How does a small protein grip a surface that mixes oily side chains with charges and exposed backbone? Greasy groups gain from being buried, while polar groups give up water only at a cost. That is the problem posed by this patch of strands and loops on a bacterial flavin reductase.

Target sequence: MGCFATGITIVTAIDGQGVPVGLTANSFTSVSLDPPLLLVCIANGAGTAPVLRSAERFGVNVLQIGQQPASNRFAGKGEDRFAATAWAPGETGVPLLDGSLVSFECTRHAVHEAGDHFILVGNVVRAQFEPRRDPLLYFRGKYRRLHFA

Starting binder, a helical protein of 93 residues: GEEEISELIRDLERELNEVVDRGLTENFTENQRELAEALAEDFRERMESYVYSEEFREELRNMSPEERREYVKAVYAALSNYFGAIILYVRVQ

Modelled complex:
């Protein structure tokens, strides 16, 4: 997996107890513009997978280079991910990470099983965009910055 | 070599400009189109500055020819996805 460079996202939701959850994932894929749909792939073995599989609303936070520590936290174990990360609820209530390159607020469109992952398809209902930021990349086990901005 | 790197960079720029062109063919409202065109122009300028930067070229020099091709495909995928995010953002404005 380290030989595929991708953008990096953190997929976020609120669990049944009102607690924010999140997971570092590969980049999202744009599926459709009418209606506006995206997908993300979630590993079945991730601790947050059950919450994300059933969530009626979720956030997709596309990371910029300054968010490398957040990427590590939401991919790792045993840390309080949201305590160390600046975030706020969006208009739909889903957690949005402060300063992300792009943040999408989605309603759940579909879930498809795909081997050791599931595909979470979201209908995008709101989005925020930070045009002057550089995307965070992951290539061959290393974070890289596109010096885009 | 340097000629190979130059060819990879020119191909990357061309392919990314095609991504932008295709994205702008979508049906947008007048206000969405104005926003899409403005953000697309900003993306082109920044993308061209990046792919032709000495920093990017130096990264490629430090790779084998196989690594260069893989990395360029990865940059293409990442920047295409970023432009896809811009267009999806525009769609919901």
């Amino acid at each position: 997996m380290g030989c595929f460079a991708t953008g990096i996202t953190i997929v976020t939701a609120i669990d049944g107890q009102g607690v924010p959850v999140g997971l570092t994932a590969n980049s999202f894929t744009s599926v459709s513009l009418d209606p506006p749909l995206l997908l993300v792939c979630i590993a079945n073995g991730a601790g947050t997978a059950p919450v994300l599989r059933s969530a009626e609303r979720f956030g997709v936070n596309v990371l910029q280079i300054g968010q490398q520590p957040a990427s590590n936290r939401f991919a790792g174990k045993g840390e309080d991910r949201f305590a160390a990360t600046a975030w706020a609820p969006g208009e739909t209530g889903v957690p949005l990470l402060d300063g992300s390159l792009v943040s999408f607020e989605c309603t759940r469109h579909a879930v498809h099983e795909a081997g050791d992952h599931f595909i979470l398809v979201g209908n995008v209902v709101r989005a925020q965009f930070e045009p002057r930021r550089d995307p965070l990349l992951y290539f061959r086990g290393k974070y890289r910055r596109l010096h885009f901005a | 070599g340097e000629e190979e790197i130059s060819e990879l960079i020119r191909d990357l720029e061309r392919e990314l400009n095609e991504v932008v062109d295709r994205g702008l063919t979508e049906n947008f409202t007048e206000n969405q189109r104005e926003l899409a065109e403005a953000l697309a122009e900003d993306f082109r300028e920044r993308m061209e500055s990046y792919v032709y930067s000495e920093e990017f070229r130096e990264e490629l020099r430090n790779m084998s020819p196989e690594e260069r091709r893989e990395y360029v495909k990865a940059v293409y995928a990442a920047l295409s996805n970023y432009f896809g995010a811009i267009i999806l953002y525009v769609r919901v404005q």

Nothing here is measured: all structures and effects on binding are computed. Each mutant is built from, and compared with, the parent sequence, meaning the best binder design so far.

## Mutant 1: positions 70, 71, 88 and 92

Following E70->W, Y71->M, L88->F and V92->W, how does binding compare with the parent sequence?

Prediction: It is far worse. In the parent, E70 pairs with target R140, Y71 lies against target F139 and R144, and L88 and V92 meet target P36 and V124. The mutant cannot be placed reliably, so crowding by the new rings is only a guess. The parent stays.

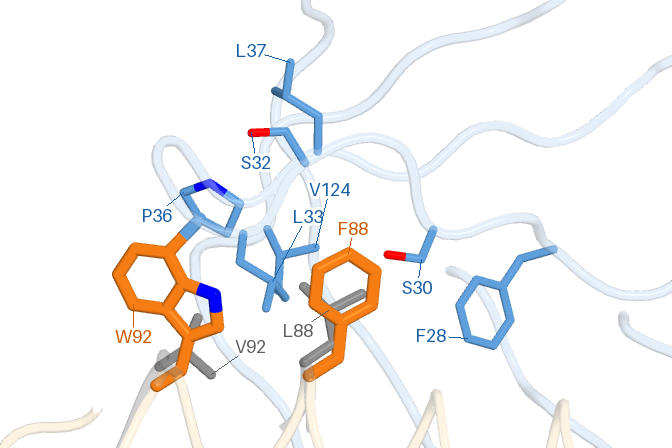
L88->F and V92->W near target L33, P36 and V124, with old side chains gray, new ones orange and target residues blue. These views use one predicted model apiece and draw its polar contacts as dashes; the text goes by what most predictions agree on, which may be fewer bonds.

## Mutant 2: positions 39 and 79

Do L39->K and L79->P make the binder stick better?

Prediction: No, binding worsens, and neither is kept. Position 39 still touches target F129 and position 79 target L146, but binder E67 loses its salt bridge to target R140. Proline may distort helix 4, and lysine may be a poorer partner for the greasy ring.

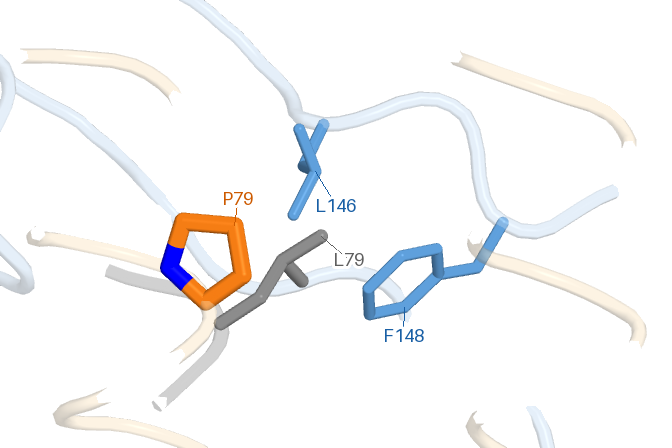
L79->P beside target L146 and F148.

## Mutant 3: positions 78 and 85

Do A78->I and A85->M weaken the interaction?

Prediction: No, it is essentially unaffected. I78 reaches beyond target L137 to A5 and T6, while M85 extends from target F28 and F104 to neighbours including L101 and V102. Binder N81, however, loses its hydrogen bond to target S27. Gains and losses may cancel, and the parent stays.

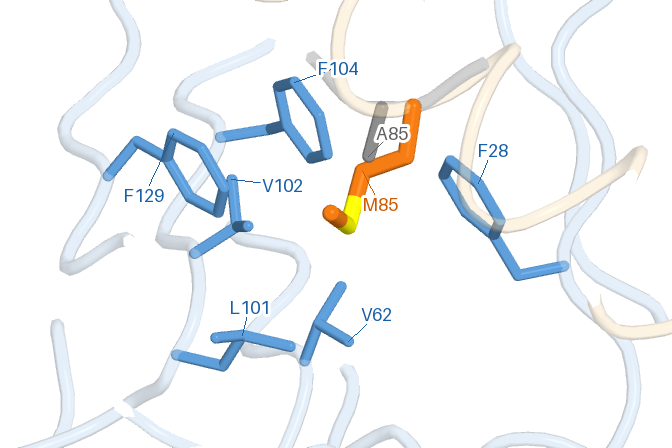
A85->M among target F28, V62, L101, V102, F104 and F129.

## Mutant 4: positions 42, 46, 70 and 75

Is the mutant with D42->R, R46->Y, E70->D and V75->A a tighter or a looser binder?

Prediction: Neither; affinity roughly matches the parent, which stays. R42 gains a hydrogen bond to the target's P131 backbone, Y46 trades target R132 for D134, P135 and L146, and position 75 remains marginal. Binder positions 67 and 70 both lose their salt bridges to target R140, perhaps offsetting the gains.

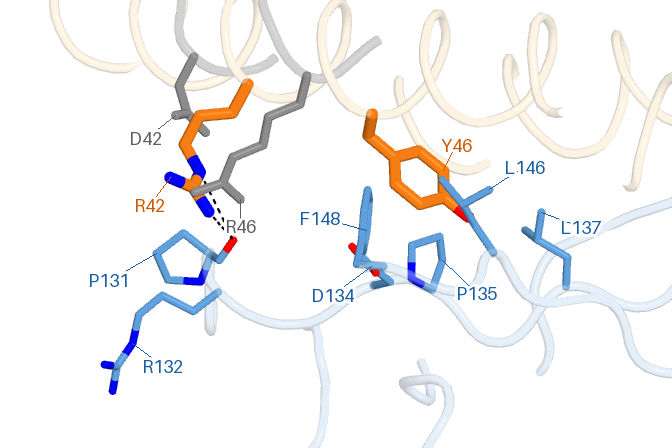
R46->Y and D42->R near target P131, R132, D134 and F148.

## Mutant 5: positions 46 and 82

Do R46->K and Y82->L improve recognition of the target?

Prediction: Yes, recognition improves, and both are carried forward. K46 keeps target F148, leaves target R132 and hydrogen bonds to the P131 backbone. L82 keeps target L101 but exchanges F129 and P135 for F148. Separating two positive charges may help, as may leucine's fit, but neither mutation is tested alone.

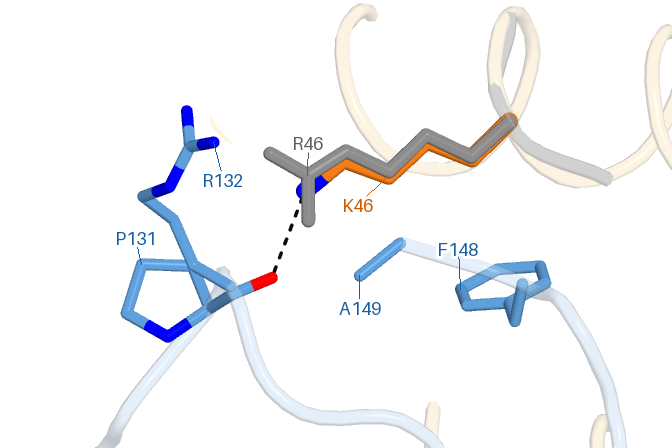
R46->K beside target P131, R132, F148 and A149.

## Mutant 6: positions 55 and 86

After E55->N and I86->L, how does the binder compare with its new parent?

Prediction: It binds worse, so both are dropped. E55 hydrogen bonds to target H147, which the shorter, neutral N55 only grazes. Position 86 meets target F129 either way. The lost bond is a plausible cause, though leucine's different shape could also matter.

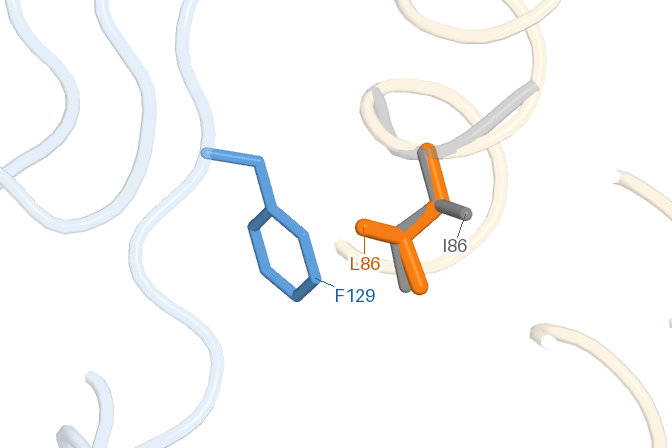
I86->L beside target F129.

## Mutant 7: positions 70 and 86

Do E70->V and I86->Y give a firmer hold on the target?

Prediction: No, binding is far worse, and the parent stays. V70 gives up both the salt bridge to target R140 and contact with F139. Y86 still meets target F129, but binder F43 and M47 come off target F148, suggesting that the bulkier ring may shift the helices.

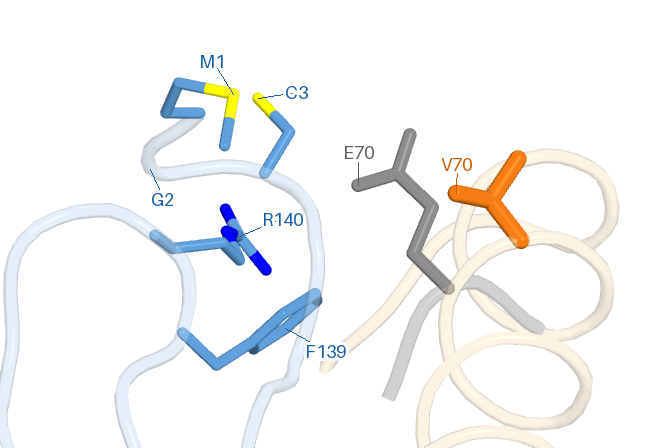
E70->V with target C3, F139 and R140.

## Mutant 8: positions 46 and 71

Do K46->Y and Y71->F weaken the interaction?

Prediction: Yes, it weakens, and neither is kept. Y46 hydrogen bonds to target D134 instead of the P131 backbone, and binder positions 43, 46 and 47 all lose target F148. F71 retains target F139 and R144, so suspicion falls, without proof, on position 46.

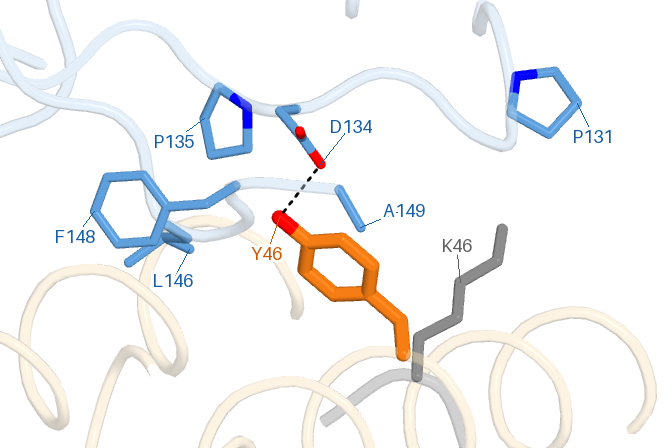
K46->Y near target P131, D134, L146 and F148.

## Mutant 9: positions 88 and 91

With L88->Y and R91->Q, is binding tighter or looser?

Prediction: Much looser, so the parent stays. L88 nestles among target L33, P36, L38 and F104. Y88 adds hydrogen bonds to the target backbone at S32 and L37, but binder N81 loses its bond to target F28. Q91 forfeits arginine's bond to the target's L33 backbone and its salt bridge to D34. The new bonds apparently cannot repay these losses.

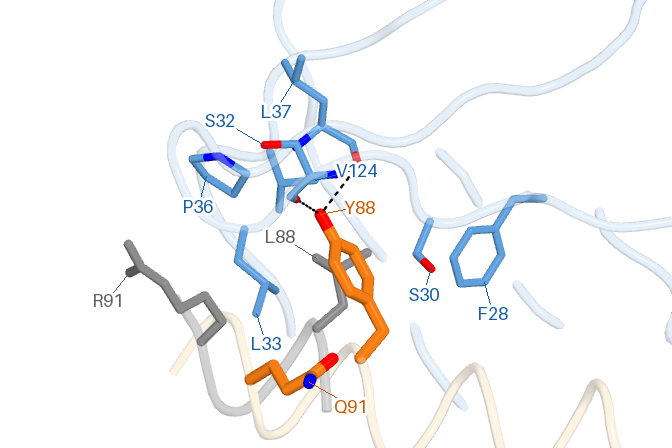
L88->Y and R91->Q near target F28, S32, L33 and L37.

## Mutant 10: positions 70, 85, 86 and 91

Do E70->D, A85->V, I86->A and R91->F improve recognition?

Prediction: No, recognition worsens, and all are dropped. V85 and A86 keep the same target partners. The shorter D70 no longer pairs with target R140, and F91 rests on target L33 without arginine's hydrogen bond or its salt bridge to D34. These polar losses may contribute.

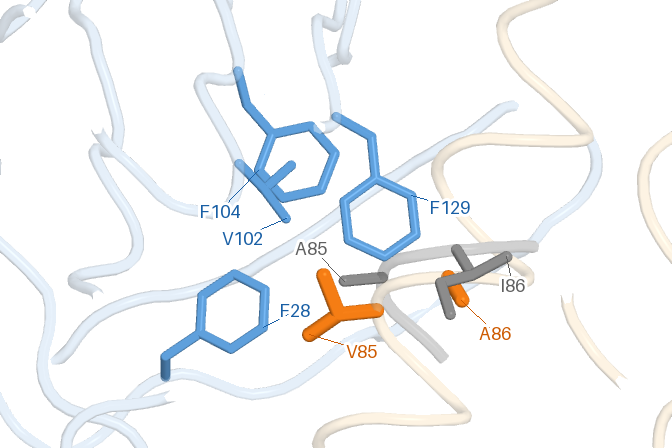
A85->V and I86->A against target F28, V102, F104 and F129.

## Mutant 11: positions 43, 67, 85 and 89

Following F43->Q, E67->D, A85->N and Y89->Q, how does binding compare?

Prediction: It is far worse, and the parent stays. In the parent, E67 pairs with target R140, while F43, A85 and Y89 cover target phenylalanines, including F148, F104 and F129 respectively. Polar amides probably suit those rings poorly, but no trustworthy structure emerges to confirm it.

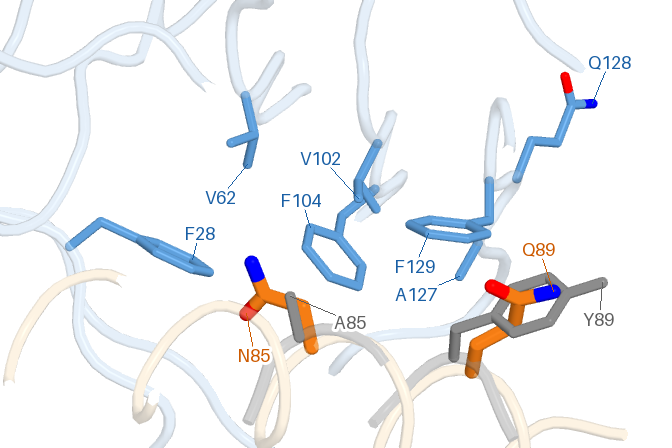
A85->N and Y89->Q with target F28, F104, Q128 and F129.

## Mutant 12: positions 67 and 89

Is the interaction weakened by E67->A and Y89->E?

Prediction: Yes, greatly, and neither is kept. A67 cannot form a salt bridge with target R140. Where Y89 spans target A127, Q128 and F129, E89 touches only A127. Replacing a broad ring with a charge likely leaves this strand poorly covered, and binder L39 loses target F129 too.

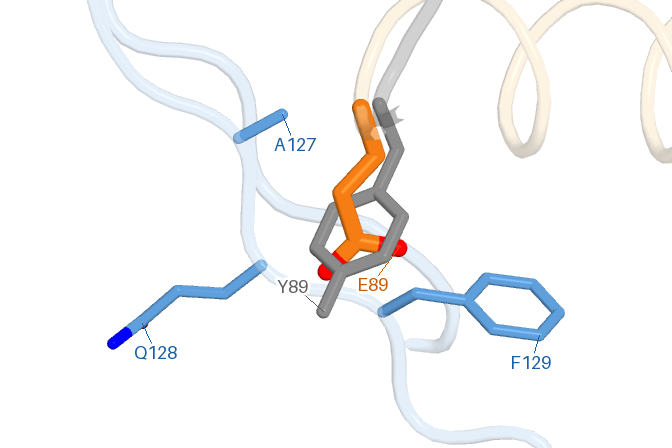
Y89->E beside target A127, Q128 and F129.

## Mutant 13: positions 30, 55, 78 and 87

Do E30->P, E55->R, A78->V and I87->L make a tighter or a looser binder?

Prediction: Tighter, and this becomes the parent sequence. A78 only brushes target L137 and L146, whereas V78 sits against both, plus T6 and P135. P30 makes no lasting contact, R55 touches target H147 without the earlier hydrogen bond, and L87 keeps target L33. Valine filling a gap is an appealing explanation, but the credit belongs to the set.

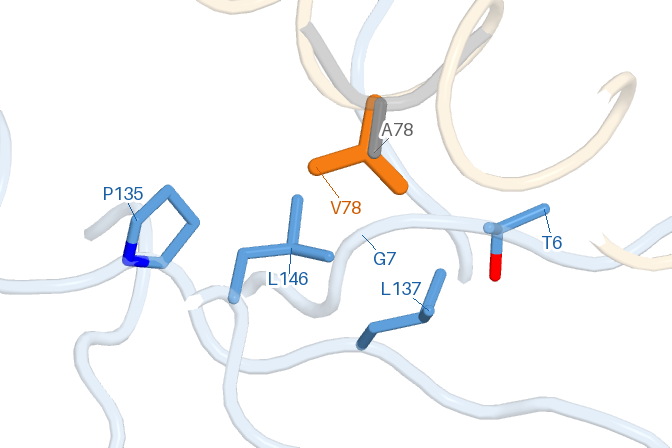
A78->V among target T6, P135, L137 and L146.

## Mutant 14: positions 67, 74, 79 and 88

Is the target better recognized after E67->D, A74->I, L79->N and L88->P?

Prediction: No, recognition is far worse, and the parent stays. Beforehand, E67 pairs with target R140, A74 meets target A5 and F139, L79 covers target L146 and F148, and L88 fills its hydrophobic pocket. The mutant has no dependable binding position. Proline may break helix 4, and asparagine may suit its oily surroundings poorly.

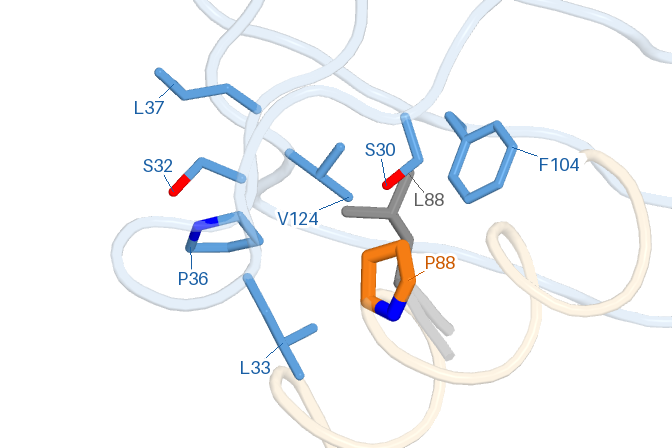
L88->P near target S30, L33, P36 and F104.

## Mutant 15: positions 46, 70, 74 and 87

With K46->R, E70->Q, A74->I and L87->K, how does the binder compare with its parent?

Prediction: It binds worse, and none is kept. R46 retains the bond to the target's P131 backbone but brings its charge close to target R132. Q70 loses the salt bridge to target R140, and I74 loses target A5. K87 still touches target L33, while binder R91 no longer pairs with target D34. Poorer charge matching is a reasonable reading.

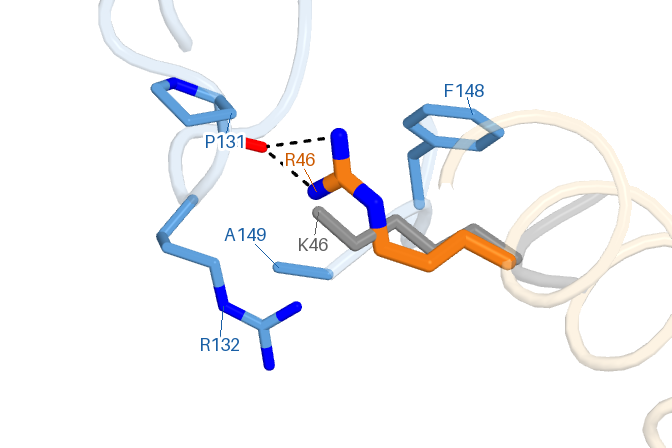
K46->R beside target P131, R132 and F148.

## What this target wants

The best design overall is mutant 13, predicted to bind far better than the start. It carries E30->P, R46->K, E55->R, A78->V, Y82->L and I87->L.

Final sequence: GEEEISELIRDLERELNEVVDRGLTENFTPNQRELAEALAEDFREKMESYVYSERFREELRNMSPEERREYVKAVYAVLSNLFGAILLYVRVQ

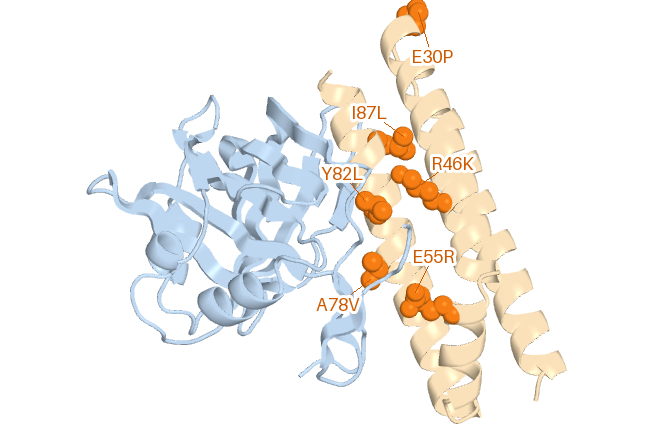
The final complex, target pale blue and binder pale orange, with side chains that differ from the start as orange spheres.

The predictions favor a hydrophobic face on binder helix 4, with V78, L79, L82, A85, I86, L87 and L88 against the target's oily residues and aromatic Y89 across target A127 to F129. From helix 2, F43 and K46 cover target F148, with lysine also bonding to the P131 backbone.

Around that core, they favor matched polar groups: binder N81 bonding to target S27 and F28, R91 facing target D34, and glutamates at 67 and 70 facing target R140, although one mutant loses both R140 bridges at no net cost.

They disfavor prolines within helix 4, aromatic rings at 88, and polar replacements on the hydrophobic face. Since every mutant combines mutations, each preference remains an inference.